The target was an AsnC family regulatory protein from Burkholderia. Its binding site combined an exposed β-strand with an adjacent helical surface bearing both hydrophobic and charged side chains. All structures and binding outcomes described here were computed, and none was measured experimentally.

Target sequence: MKLDETDLKILKILQENGRLSNAELADRVALSAAPCWKRLRRLEADGFISGYQAILDRRALGYEIVAFVNISLDSHTEKTCRAFEAGVMAMPEVVACHNTTGQHDYLVQIVAKNFDTFSSFVLNRLRSLPGVKELLSTISMRELKATSRLPAGELRITKQ

Starting minibinder, 94 residues: GGVLTIRVKMDRDNPKTGPSTRVFDFFPKRNPDAPATKRLAKEILRFYIREADKAKRDAASGDPDKLKVEIKVDAESSDPEIRALIRELERRAQ

In silico complex, binder last:
């Protein structure tokens, strides 16, 4: 629930390199191994660290297309929205989905091997989701920044 | 520099699911002349040329479940090869 300055340092360091040994992490935050490990376990148990993942190079794996699709539904009932959302959540091609406040209802981010595969996915699978009325697609021409990292600034902890 | 803008609108009226509209926008304002940008534009246009052919074949089949796919193109390019593809798509979409 509460984070101190050492906890924030641990989070910052792990966000940059999650494969550090406990000894390396402890050294960087000026702790011995045992107290560092205890802090790390608590950060994980309290949900501040939700998991660890490899960061994959999409181009090396052949995912040449990153695209953004704005989606409008023809009905905003709870049933239609839940069905649409469940469908999107089941699609591995969709790497992000947001219910937005703009002119459209949802914004999805899609990865695909090439334009033909991307377009077929939009035309055949995404369109088939419940309630889809409009789709507006654009392609990322150059991916300048793509990171799951949160800003590493210090959180102000209010103490009594 | 050069001009390159592509908007393709596909209106589909499926008797079972009703009408839907798809818009694809490709407006590479910063780098319209880059070889990679032009290559992608050609790939995009060739894809939609195939879709326009499919729409014509579906319409000619008489299958009511495949009728009423309309493709509208609003595109411009200073590149002669891309302009040729745009004209081809426009002709197929009529």
């Amino acid at each position: 629930m509460k984070l101190d300055e050492t906890d924030l340092k641990i989070l910052k360091i792990l966000q940059e390199n999650g494969r550090l040994s406990n000894a390396e992490l402890a050294d960087r935050v000026a702790l011995s191994a045992a107290p560092c490990w205890k802090r790390l376990r608590r950060l994980e148990a309290d949900g501040f660290i939700s998991g660890y993942q490899a960061i994959l190079d999409r181009r090396a794996l052949g995912y040449e297309i990153v695209a953004f699709v704005n989606i409008s539904l023809d009905s905003h009932t709870e049933k239609t929205c839940r069905a649409f959302e469940a469908g999107v959540m089941a699609m591995p091609e969709v790497v992000a989905c947001h219910n937005t406040t703009g002119q459209h209802d949802y914004l999805v981010q899609i990865v695909a091997k090439n334009f033909d595969t991307f377009s077929s996915f939009v035309l055949n699978r995404l369109r088939s989701l419940p309630g889809v009325k409009e789709l507006l697609s654009t392609i990322s021409m150059r991916e300048l920044k793509a990171t799951s990292r949160l800003p590493a600034g210090e959180l102000r902890i209010t103490k009594q | 520099g050069g001009v390159l803008t592509i908007r393709v609108k596909m209106d589909r009226d499926n008797p079972k699911t009703g009408p839907s509209t798809r818009v694809f926008d490709f407006f590479p304002k910063r780098n319209p002349d880059a070889p990679a940008t032009k290559r992608l534009a050609k790939e995009i246009l060739r894809f939609y040329i195939r879709e326009a052919d499919k729409a014509k074949r579906d319409a000619a089949s008489g299958d009511p479940d495949k009728l009423k796919v309309e493709i509208k193109v609003d595109a411009e390019s200073s590149d002669p090869e891309i302009r040729a593809l745009i004209r081809e798509l426009e002709r197929r979409a009529q």

In the starting model, the binder's second strand paired with the target strand through backbone hydrogen bonds from Thr21, Val23 and Asp25 to target Lys133, Leu135 and Ser137. The binder's first helix lay against target Phe115, Asp116, Ser119, Leu123 and Met141. Each mutant was made from and compared with the reference, the best design up to that point, which was initially the starting sequence.

Our calculations indicated that Phe24Met, in the binder's second strand, was neutral toward complex formation. Methionine kept the ring's contacts with target Phe115, Ser137 and Ile139 and also reached Thr138, while binder Glu43 no longer rested against Phe115. A flexible hydrophobic side chain appeared to be an adequate substitute, but the reference was unchanged.

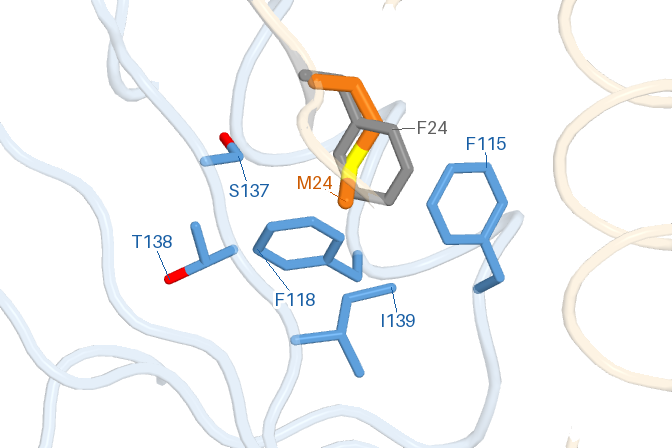
Phe24Met, with the old side chain in gray, the new one in orange, and target Phe115, Phe118, Ser137, Thr138 and Ile139 in blue. Throughout, dashed lines are the polar contacts of just the one model drawn; the text goes by what most predictions agree on, which may be fewer bonds.

The Glu43Val mutation, in the first helix, was predicted to leave the binder less able to bind the target. Glutamate had lain against target Phe115 and hydrogen-bonded to its backbone, a bond the valine side chain cannot form. That loss may have mattered, although the mutant could not be placed reliably on the target. Glu43 was retained.

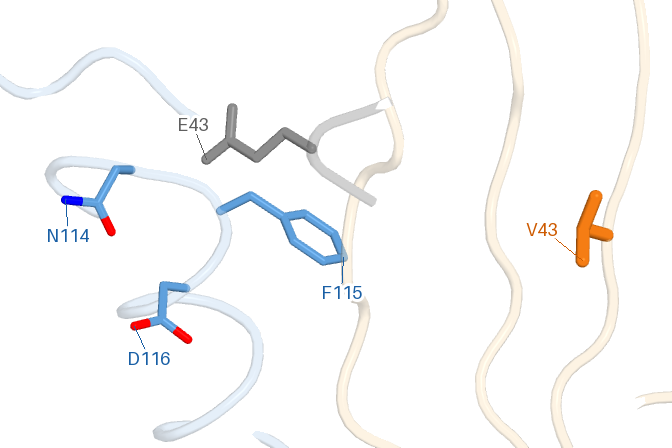
Glu43Val overlaid on the reference pose, near target Asn114, Phe115 and Asp116.

The computed effect of Arg22Asp, in the second strand, on binding was strongly favorable. Arginine had contacted target Val122, Leu123 and Leu135, and the shorter aspartate kept only Leu123 and Leu135. As no new contact explained the gain, a plausible cause was electrostatic: a negative side chain may better suit a site carrying target Arg127 and Lys133. This mutant became the reference.

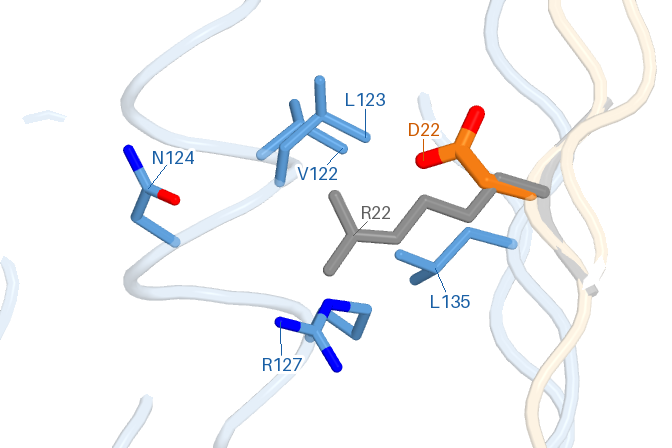
Arg22Asp with target Val122, Leu123, Asn124, Arg127 and Leu135.

Calculations on Thr17Phe, earlier in the same strand, indicated that it neither favored nor disfavored complex formation. Threonine had only grazed target Arg127, and phenylalanine made similarly marginal contact with Ser128. The position seemed too peripheral for a larger hydrophobic group to find useful packing, and the mutation was not kept.

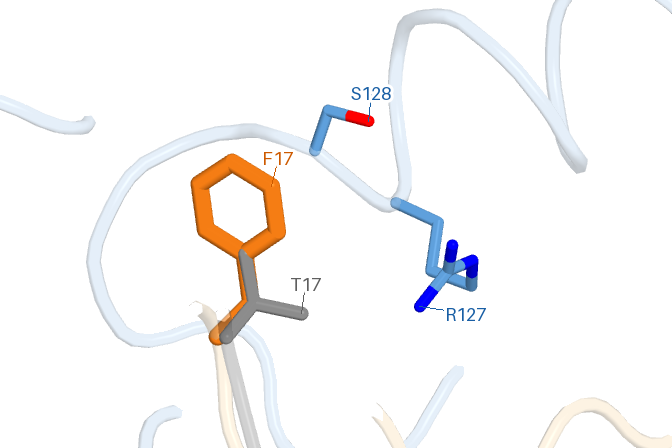
Thr17Phe beside target Arg127 and Ser128.

The Arg12Phe mutant, altered in the first strand, was expected to be better able to bind the target. Arginine had leaned on target Leu123 and Arg127, bringing its positive charge close to that of Arg127. Phenylalanine preserved these contacts without the charge, and the hydrogen bond from binder Glu43 to the target Phe115 backbone reappeared. Relief of repulsion and a nonpolar partner for Leu123 probably contributed. Arg12Phe joined Arg22Asp in the reference.

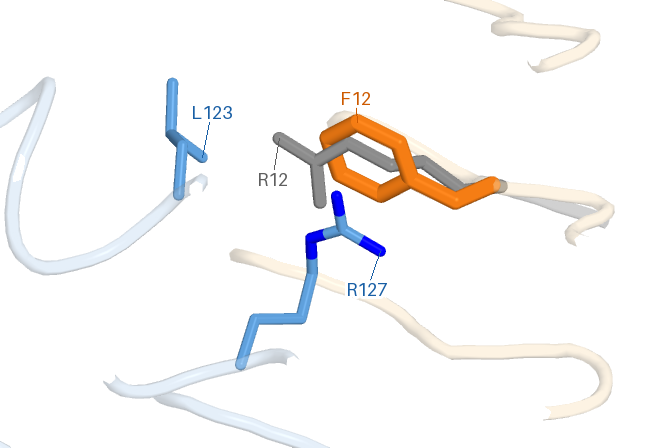
Arg12Phe with target Leu123 and Arg127.

The predicted effect of Phe24Arg on binding was severely detrimental. In the reference, Phe24 sat among target Phe115, Phe118, Ser137 and Ile139. Arginine hydrogen-bonded to Ser119 but gave up Phe115 and Ile139. Contacts of the binder's first helix also changed: Leu40 now met target Phe115, but Glu43 lost its hydrogen bond to that residue, Tyr48 lost contact with it, and Phe47 parted from target Asp116. The new polar bond apparently could not offset a charge in this largely hydrophobic patch, and Phe24 stayed.

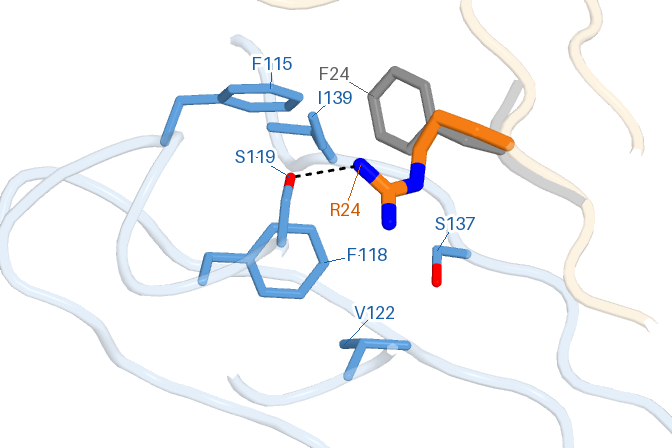
Phe24Arg among target Phe115, Phe118, Ser119, Val122, Ser137 and Ile139.

Our calculations indicated that Leu67Glu, in a binder loop, favored complex formation. Leucine had scarcely reached target Arg127, whereas glutamate formed a salt bridge with it. The gain most likely came from giving this positive side chain a complementary partner. The mutation was carried forward with Arg12Phe and Arg22Asp.

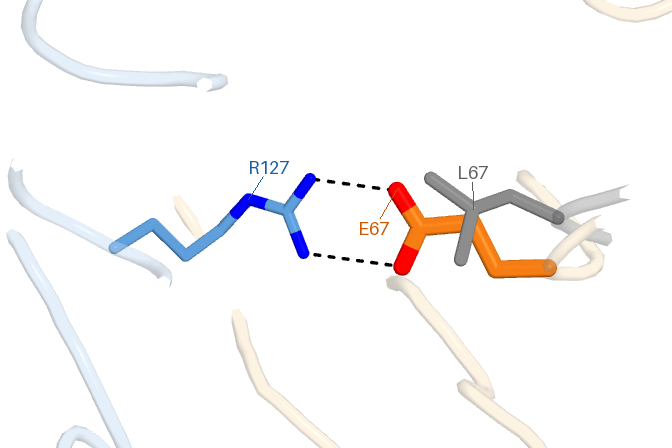
Leu67Glu next to target Arg127.

The Lys substitution at position 24, Phe24Lys, was predicted to leave the binder far less able to bind the target. No dependable model of the complex emerged, so the lysine's contacts were unknown. As with arginine, a charged group was presumably a poor replacement for the ring beside target Phe115, Phe118 and Ile139. The mutant was set aside.

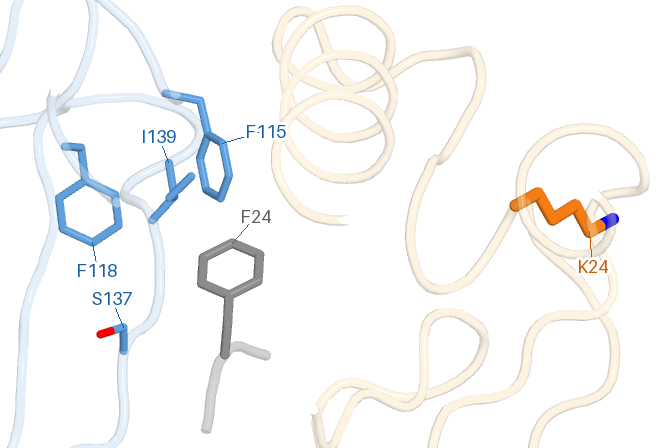
Phe24Lys superimposed on the reference pose, with target Phe115, Phe118, Ser137 and Ile139.

The modelled effect of Phe26Lys, further along the second strand, on binding was highly detrimental. Phe26 had rested on Met141 in a target loop, a nonpolar pairing that a charged side chain would be unlikely to reproduce. This explanation remained tentative because the mutant's placement on the target was uncertain. The reference kept Phe26.

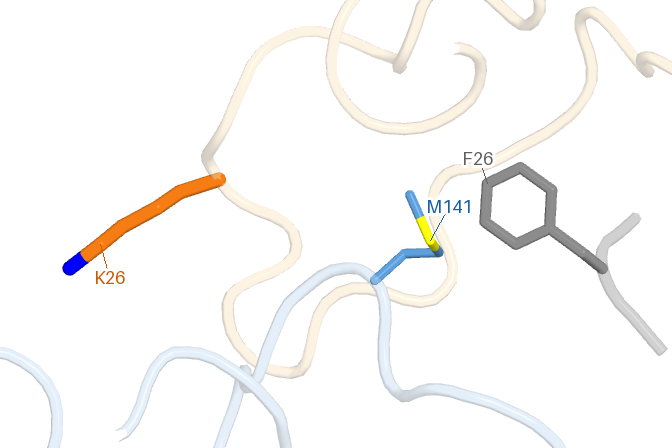
Phe26Lys overlaid on the reference pose, beside target Met141.

According to our calculations, Asp22Lys strongly disfavored complex formation. Aspartate touched only target Leu123 in this reference, while lysine also reached Val122 and Leu135 and hydrogen-bonded to Ser137. Elsewhere, packing was lost between binder Ser20 and target Arg127, and between binder Phe24 and target Phe118. Both lysine and arginine thus made broader contact than aspartate yet fared much worse, suggesting that charge mattered more than packing here. Asp22 was retained.

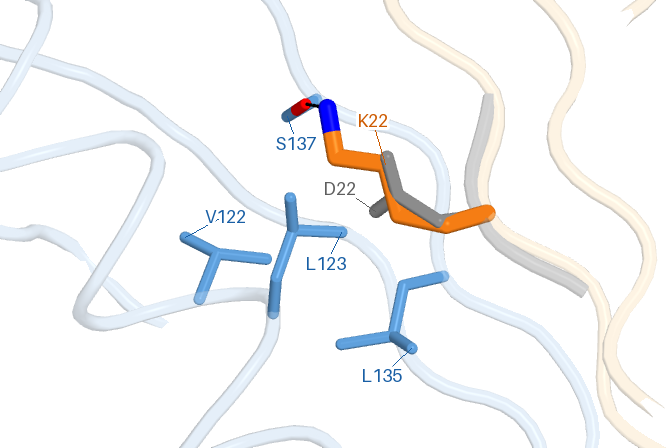
Asp22Lys with target Val122, Leu123, Leu135 and Ser137.

The Phe12Val mutant was expected to be less able to bind the target. Valine still met target Arg127 but no longer reached Leu123, and binder Ser20 lost both its hydrogen bond and its packing with Arg127. An uncharged side chain alone therefore seemed insufficient to match phenylalanine, whose ring could span both target residues. The mutation was not adopted.

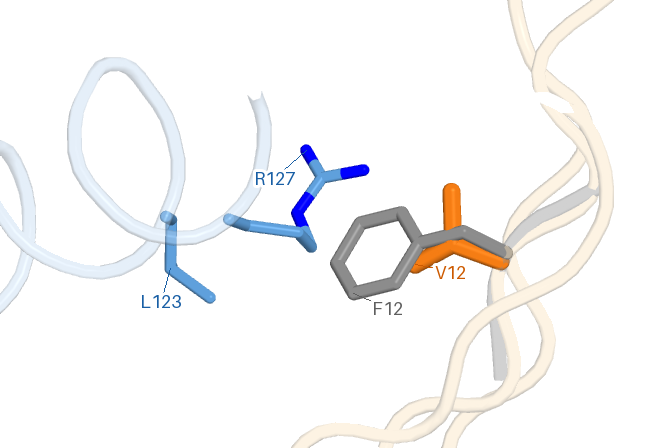
Phe12Val near target Leu123 and Arg127.

The predicted effect of Val23Leu, in the paired strand, on binding was neutral. Leucine preserved the backbone hydrogen bonds to target Leu135 and Ser137 and the side-chain contact with Leu136. Either aliphatic residue appeared to serve, with no benefit from the extra carbon, so Val23 remained.

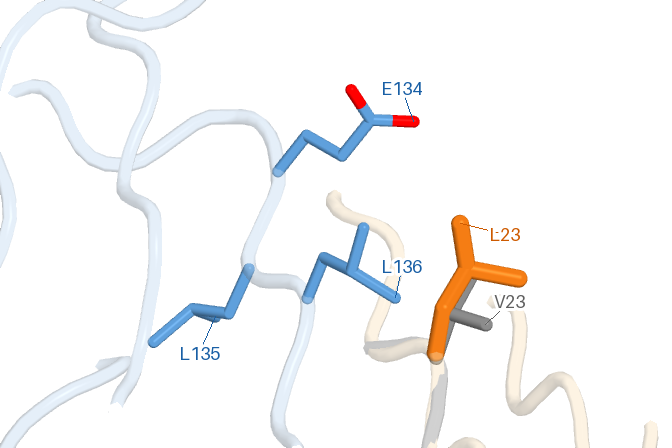
Val23Leu alongside target Glu134, Leu135 and Leu136.

Our calculations indicated that Phe24Glu disfavored complex formation. Glutamate stayed in contact with target Phe115 but lost Phe118, Ser137 and Ile139. Taken with the arginine and lysine mutants, this implied that the patch accommodated charge of either sign poorly, although the penalty for glutamate was smaller. The reference was unchanged.

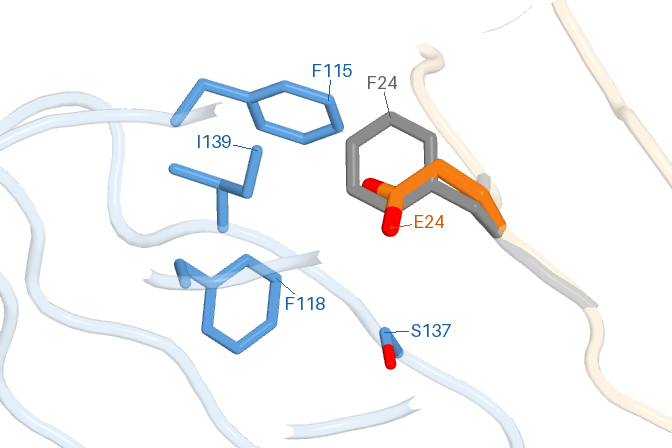
Phe24Glu with target Phe115, Phe118, Ser137 and Ile139.

The Asp25Val mutation, in the second strand, was predicted to leave the binder about as able to bind the target as before. Both residues hydrogen-bonded to target Ser137 through the backbone, which probably explained why exchanging an acidic side chain for a nonpolar one made little difference. Asp25 was kept.

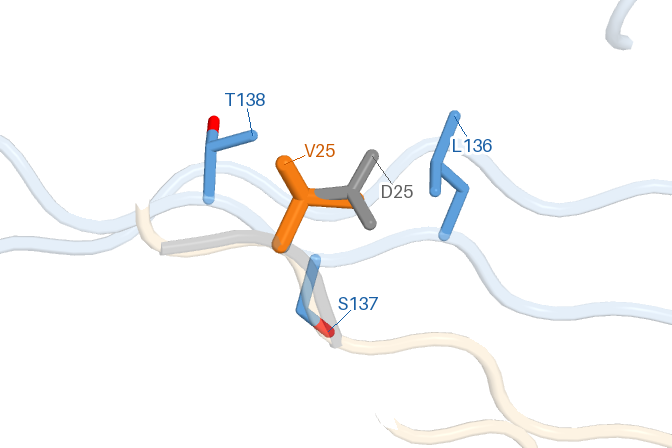
Asp25Val alongside target Leu136, Ser137 and Thr138.

The computed effect of Phe24Leu on binding was neutral. Leucine maintained contact with target Phe115, Ser137 and Ile139, though not with Phe118. Like methionine, it suggested that this position needed hydrophobic bulk more than an aromatic ring. The mutant did not replace the reference.

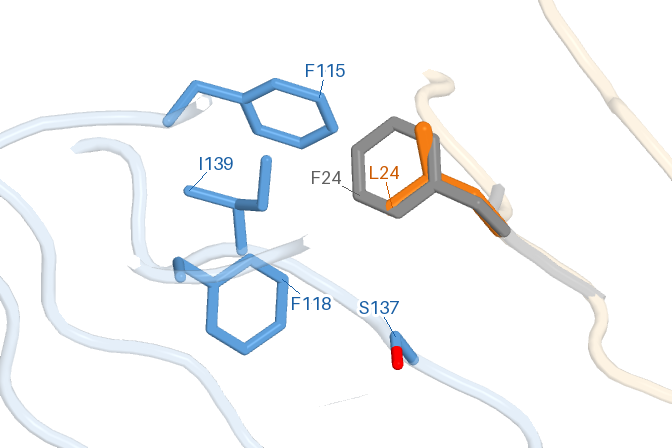
Phe24Leu among target Phe115, Phe118, Ser137 and Ile139.

The best design in the series combined Arg12Phe, Arg22Asp and Leu67Glu. It ranked far above the starting design in predicted binding, and its interface was modelled with confidence.

Final sequence: GGVLTIRVKMDFDNPKTGPSTDVFDFFPKRNPDAPATKRLAKEILRFYIREADKAKRDAASGDPDKEKVEIKVDAESSDPEIRALIRELERRAQ

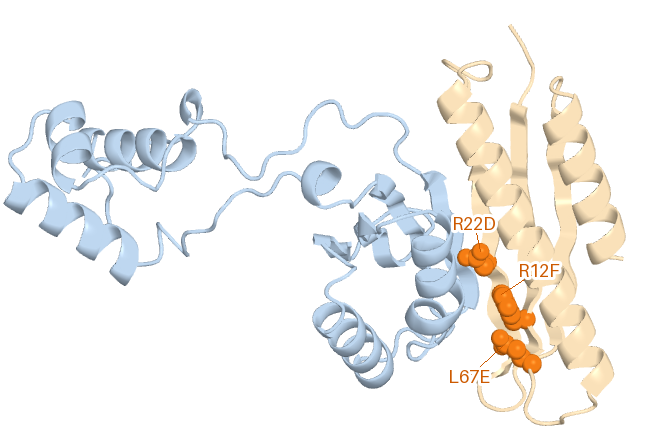
The whole final complex, with the target in pale blue, the binder in pale orange, and the side chains that differ from the start as orange spheres.

Overall, the predictions favored a binder that paired with the target strand through the backbone of positions 21, 23 and 25 and covered the neighboring nonpolar surface. Positions 23 and 25 tolerated the substitutions tried, which left this pairing intact. Binder position 24 called for a sizeable hydrophobic side chain against target Phe115 and Ile139, with phenylalanine, methionine and leucine performing alike. Phenylalanine was preferred to lysine at position 26, facing target Met141, and glutamate to valine at position 43, where it could hydrogen-bond to the target Phe115 backbone. Binder Ile44, Phe47 and Tyr48 also lay against Phe115, and Arg50 formed a salt bridge with target Asp116, but these positions were not varied.

Around target Leu123 and Arg127, the predictions favored a large uncharged side chain such as phenylalanine at binder position 12, aspartate at 22, and a glutamate at 67 able to pair with Arg127. The features to avoid, by the same calculations, were positive charge at positions 12, 22 and 26, charge of either sign at 24, and shortening to valine at 12 or 43.